Engineer: A glutamate on a helix of the target, phosphoribosyl-AMP cyclohydrolase, puts a negative charge among the alanines and serines at this site. The binder is a nanobody, numbered sequentially rather than by an antibody scheme.

The target sequence: MGEISLAAIAEYWSSLKPNENGLVPVITTDHSTKQVLMMAWMNEESFTKTLQTKNVTYYSRSRNKLWVKGEESGNTQRLKELRIDCDADTILIAVEQKGEACHTGNKTCFDGVLVWSEK

The starting nanobody: EVQLVESGGGLVQAGESLRLSCAASGSTSSIRLFGWYRQPPGKQREGVAAITSSGNIYYAESVKGRFAISKANAKNTVYLQMNSLRPEDTAVYYCKVVEPMRQYWGQGTQVTVSS

The predicted pose of the binder on its target:
Amino acid sequence: MGEISLAAIAEYWSSLKPNENGLVPVITTDHSTKQVLMMAWMNEESFTKTLQTKNVTYYSRSRNKLWVKGEESGNTQRLKELRIDCDADTILIAVEQKGEACHTGNKTCFDGVLVWSEK
Amino acid sequence: EVQLVESGGGLVQAGESLRLSCAASGSTSSIRLFGWYRQPPGKQREGVAAITSSGNIYYAESVKGRFAISKANAKNTVYLQMNSLRPEDTAVYYCKVVEPMRQYWGQGTQVTVSS
């Protein structure tokens, strides 16, 4: 697939069901390993920027602004695929992750606490 | 459910103008985007213009400066003003409406631009 138009992006966003704050949750996976790296949120602006630039951009709820993933740390995420779930309320992306995805230094944000597993 | 009624197509000479209309009826409160598409003879359907419920407007590069999309909110009607028409604008023009999880298409209206 080549370059996606702003009109097409607007159509895809218009088909989503953001929450009352205009946000859609995003599950981020490693494109090669399929490992889940993190979860974050996008608004329309960050969704549009991600699809236009392929530099994954989230919306920071705590800072109330866009954040380009890895802009300061260098641990960037290059968009390889974006999918919308069947209920149109969640986004799944596959990325090429540079370095660690989590600010804790772990590869994923889910590496720290294991509550239970079956053996 | 949304029903769409298109009007305003026809035969015109190059350089002339037409105004297309698309009236939406039924359950229209969830509409997030109105769009115009066209299918030229023997070609795939392509996007022409779109306007979102928040008022953002988008155009295909081939029509920028010549076409204008607008919306009359009280009537749930979207318009496409087509100026400086060219023979390559000849197509069936379709109205599209997008809401969460759903989209609706009109039946299309023929626009023919003769040289």

How do they meet?

Analyst: Every structure and binding outcome here is computed rather than measured. That glutamate, Glu11, forms a salt bridge with the binder's Lys96 and a hydrogen bond with its framework Tyr37. CDR1 and CDR2 lie along the same helical stretch, while CDR3 reaches the target's following loop. The best design so far is the template for each mutation.

Engineer: What does lysine 96 to arginine do in CDR3?

Analyst: It is predicted to impair binding severely. Lysine packs against the target's Glu11 and pairs with its charge, whereas the arginine design has no reliable pose. Arginine is still positive, so its broader, longer side chain may be a poor fit.

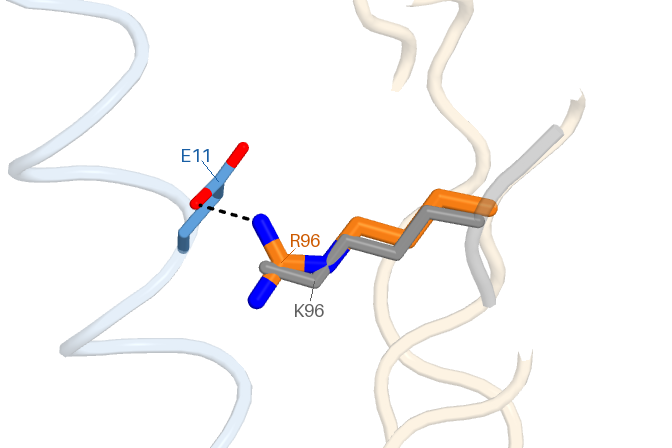
Lysine 96 to arginine beside the target's Glu11, with the old side chain gray, the new one orange and target residues blue. Each close-up shows one of several predicted models, with close polar atoms joined by dashes; the text counts only contacts that most of the models share.

Engineer: And valine 98 to alanine, in the same loop?

Analyst: Predicted affinity is far lower. Valine rests on the target's Ser14 and Ser15, and with alanine the binder's placement becomes uncertain. Removing two methyl groups probably leaves that surface poorly covered.

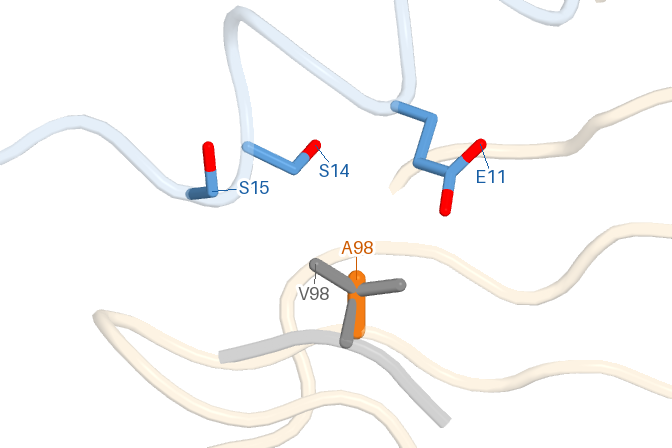
Valine 98 to alanine, with the target's Glu11, Ser14 and Ser15.

Engineer: What about threonine 52 to isoleucine in CDR2?

Analyst: The predicted effect is negative. Threonine only grazes the target's Ala10, and the isoleucine design has no dependable pose. So faint a contact does little to explain the loss.

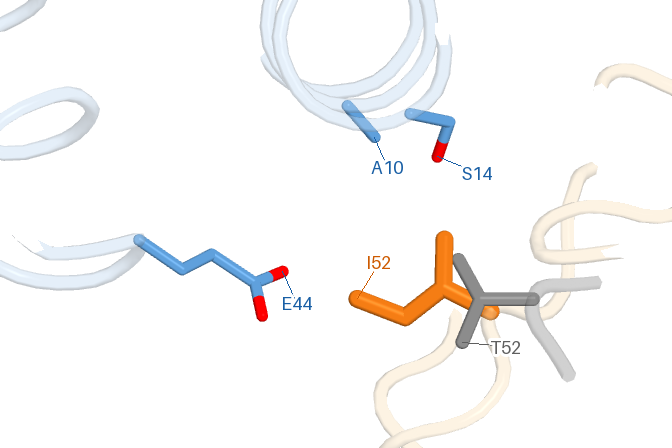
Threonine 52 to isoleucine, with the target's Ala10, Ser14 and Glu44.

Engineer: How does proline 100 to aspartate fare in CDR3?

Analyst: The predicted effect is strongly negative. Proline lies against the target's Lys17. Aspartate could in principle pair with that lysine, but no clear binding arrangement emerges. The proline ring may be needed to shape the loop.

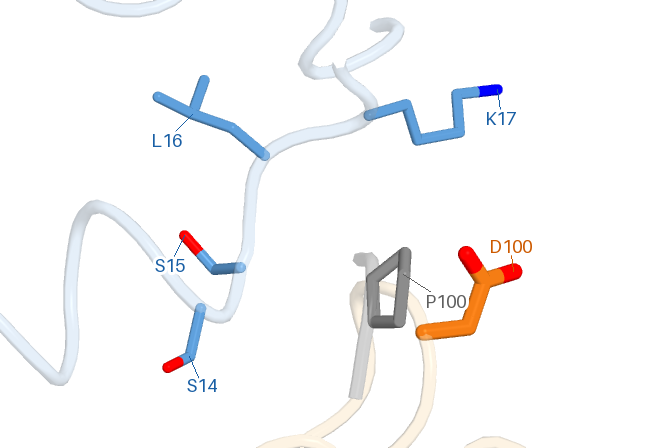
Proline 100 to aspartate, laid onto the earlier design's pose, with the target's Ser14 through Lys17.

Engineer: And its neighbor, methionine 101 to glycine?

Analyst: This is predicted to improve binding. Methionine packs against the target's Lys17 and Asp87, while its backbone hydrogen-bonds to the backbone of Ser15. Glycine gives up the packing and keeps the bond, which it may let settle more comfortably. The Gly101 design becomes the template.

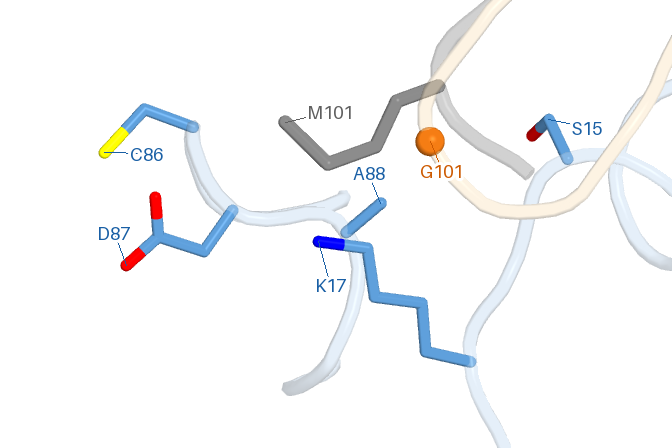
Methionine 101 to glycine, with the target's Ser15, Lys17, Asp87 and Ala88.

Engineer: What happens with arginine 32 to tyrosine in CDR1?

Analyst: Predicted affinity drops sharply. Arginine leans on the target's Ser14, but the tyrosine design cannot be placed with confidence. A stiff ring may adapt to the helix less well than a flexible chain.

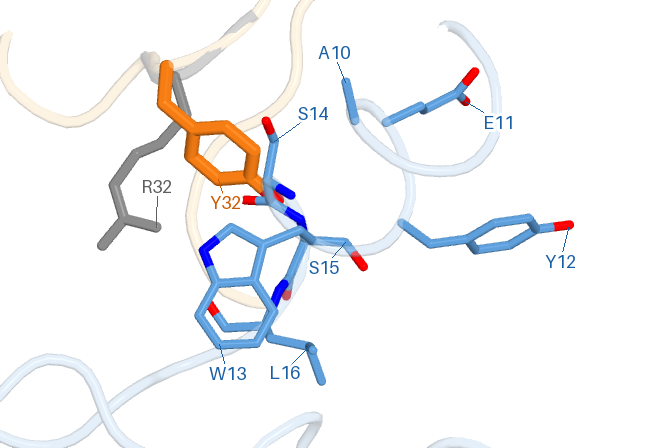
Arginine 32 to tyrosine, laid onto the earlier design's pose, with the target's Ala10 through Leu16.

Engineer: And tyrosine 58 to leucine in CDR2?

Analyst: It is predicted to impair binding greatly. Tyrosine covers the target's Leu6, Ala7 and Ala10, and leucine yields no trustworthy pose. Although leucine is hydrophobic, it probably cannot span that patch as the flat ring does.

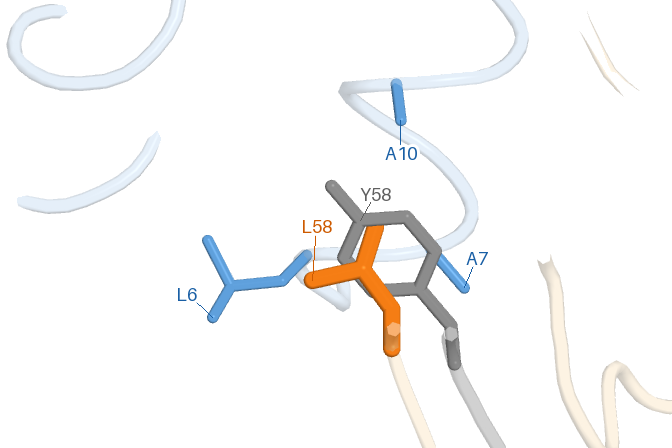
Tyrosine 58 to leucine, with the target's Leu6, Ala7 and Ala10.

Engineer: Next door, what about isoleucine 57 to threonine?

Analyst: Predicted affinity is essentially unchanged. Neither side chain makes a lasting contact with the target, which probably explains the indifference. The template keeps isoleucine.

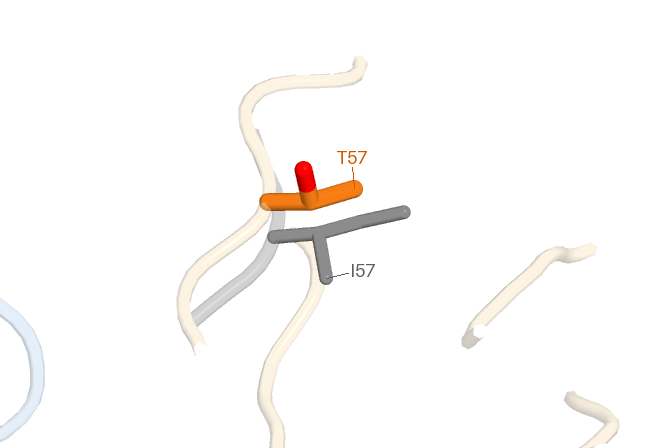
Isoleucine 57 to threonine, with no target residue close enough to be drawn.

Engineer: What does tyrosine 58 to tryptophan do?

Analyst: The predicted effect is again strongly negative at this position. Tyrosine's packing on the target's Leu6, Ala7 and Ala10 gives way to an uncertain pose. Taken with leucine, this suggests that the patch needs a particular shape, beyond a hydrophobic or aromatic partner.

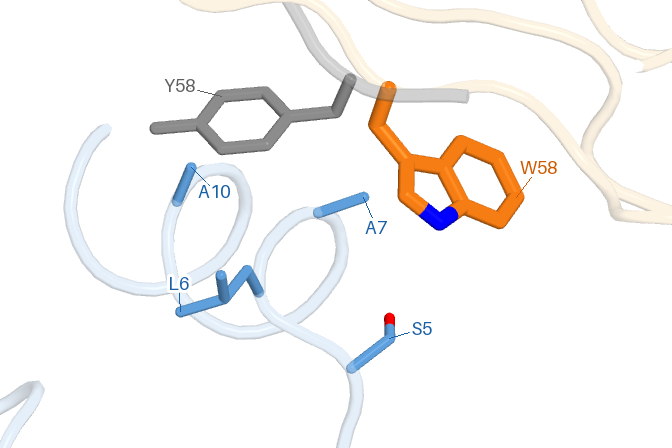
Tyrosine 58 to tryptophan, with the target's Ser5, Leu6, Ala7 and Ala10.

Engineer: How about leucine 33 to phenylalanine in CDR1?

Analyst: Predicted affinity is much higher. Both residues pack against the target's Ala10, Glu11 and Ser14, so the partners are the same. The larger, flatter ring plausibly fills the space over the small alanine and serine more completely. Phe33 joins Gly101 in the template.

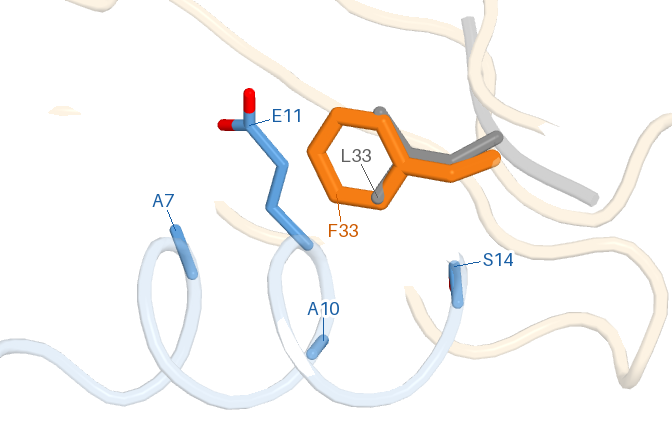
Leucine 33 to phenylalanine, with the target's Ala7, Ala10, Glu11 and Ser14.

Engineer: And glycine 101 to asparagine?

Analyst: That is predicted to impair binding. Asparagine keeps the backbone hydrogen bond to the target's Ser15 and adds packing against Ala88. As with methionine, extra contact brings no predicted gain, so glycine's compactness or backbone freedom may matter more.

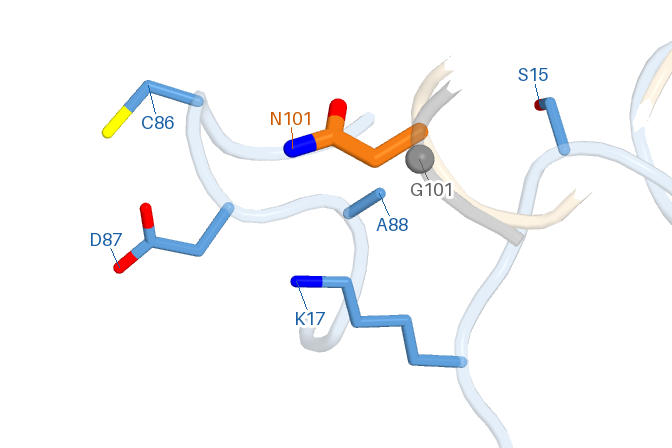
Glycine 101 to asparagine, with the target's Ser15, Lys17, Asp87 and Ala88.

Engineer: What comes of valine 98 to leucine?

Analyst: Predicted affinity falls steeply. Valine sits against the target's Ser14 and Ser15, while leucine leaves the docking unresolved. Since both a smaller and a larger side chain fare badly, the space seems closely matched to valine.

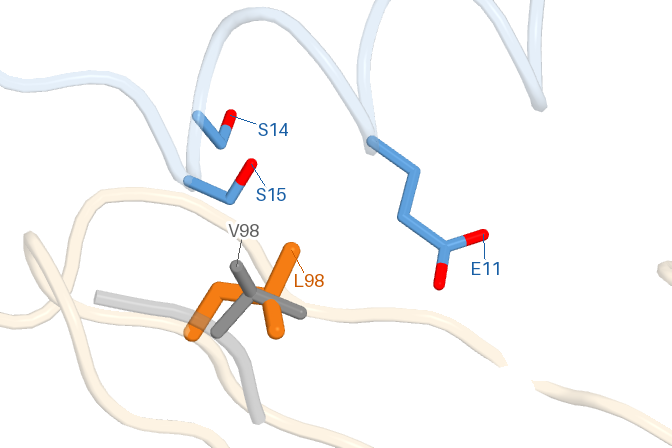
Valine 98 to leucine, with the target's Glu11, Ser14 and Ser15.

Engineer: And lysine 96 to methionine?

Analyst: The predicted effect is negative. Methionine still packs against the target's Glu11 but, being uncharged, loses the salt bridge. Together with arginine, this suggests that both lysine's charge and its slender shape count.

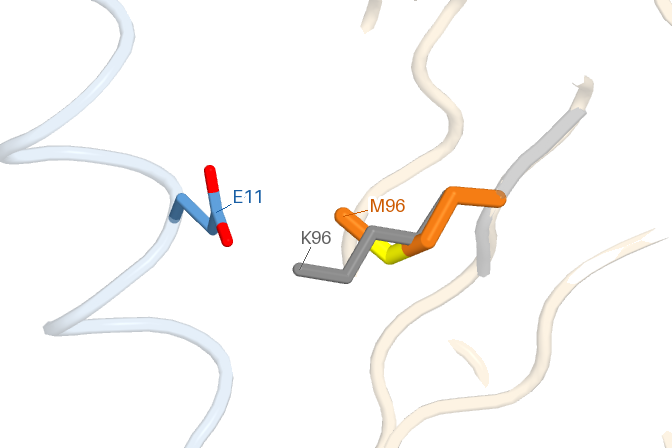
Lysine 96 to methionine, with the target's Glu11.

Engineer: What about proline 100 to tryptophan?

Analyst: It is predicted to impair binding markedly. Tryptophan retains proline's packing on the target's Lys17 and adds a hydrogen bond to the backbone of Leu16, so the contacts do not explain the drop. As with aspartate, losing proline's constraint on the loop may be the cost.

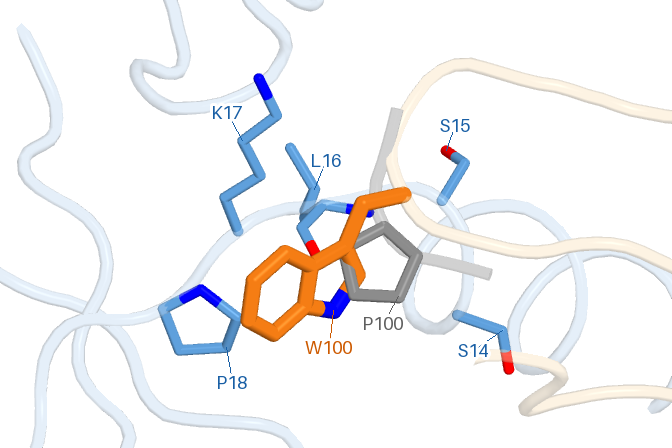
Proline 100 to tryptophan, with the target's Ser14 through Pro18.

Engineer: How does tyrosine 58 to tryptophan behave now that the template has Phe33?

Analyst: Predicted affinity is lower than the template's. This time there is a defined pose, in which tryptophan touches the target's Ala7 but loses tyrosine's contacts with Leu6 and Ala10. The bigger ring apparently cannot lie across the whole patch.

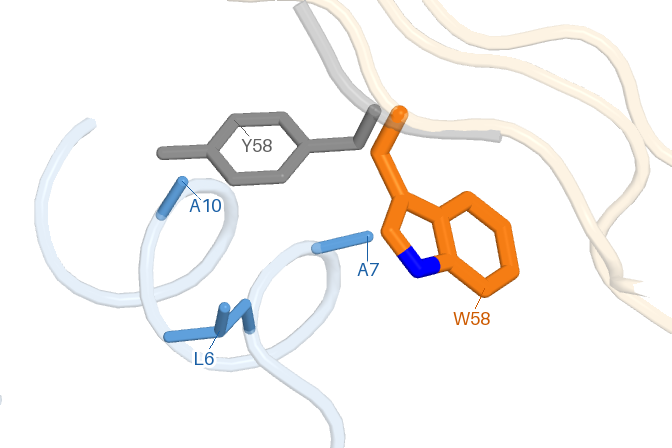
Tyrosine 58 to tryptophan in the Phe33 template, with the target's Leu6, Ala7 and Ala10.

Engineer: And arginine 32 to proline?

Analyst: The predicted effect is negative. Proline touches the target's Ser14 just as arginine does, so the contacts give no clear reason. Like tyrosine, it lacks arginine's charge and flexibility, and either could matter.

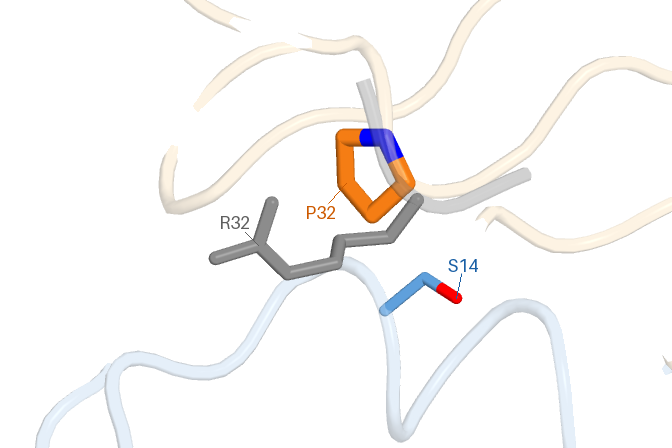
Arginine 32 to proline, with the target's Ser14.

Engineer: Which design comes out best overall?

Analyst: The one combining methionine 101 to glycine with leucine 33 to phenylalanine. Its predicted affinity is far higher than the starting nanobody's, though the modelled interface is only moderately certain.

Its sequence: EVQLVESGGGLVQAGESLRLSCAASGSTSSIRFFGWYRQPPGKQREGVAAITSSGNIYYAESVKGRFAISKANAKNTVYLQMNSLRPEDTAVYYCKVVEPGRQYWGQGTQVTVSS

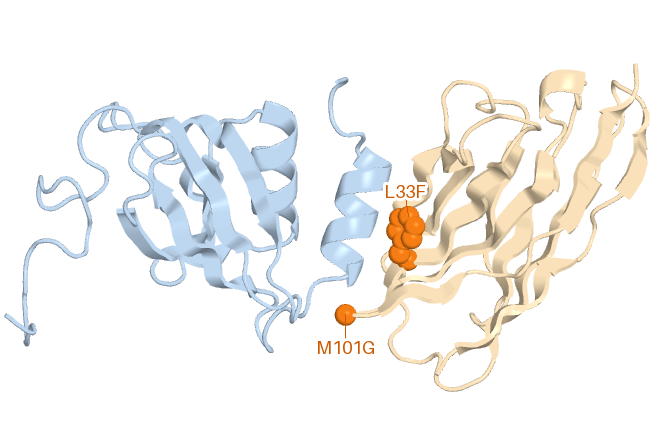
The whole final complex, with the target pale blue, the binder pale orange and the mutated positions, Phe33 and Gly101, as orange spheres.

Engineer: So what does this target want from a binder?

Analyst: The predictions favor a close fit along its helix. The binder's Phe33 covers the target's Ala10, Glu11 and Ser14, and its Tyr58 spans Leu6, Ala7 and Ala10. The target's Glu11 takes a salt bridge from Lys96 and a hydrogen bond from Tyr37, which no design varies. The binder's Val98 suits the space over Ser14 and Ser15, and arginine is the best residue tried at position 32. Toward the target's loop, the predictions favor a rigid Pro100 against Lys17, then Gly101 bonding to Ser15 through its backbone.

They argue against resizing the binder's Val98 or Tyr58, replacing Pro100, changing the charge or shape of Lys96, putting isoleucine at 52, or adding a side chain at 101 merely to touch more of the target.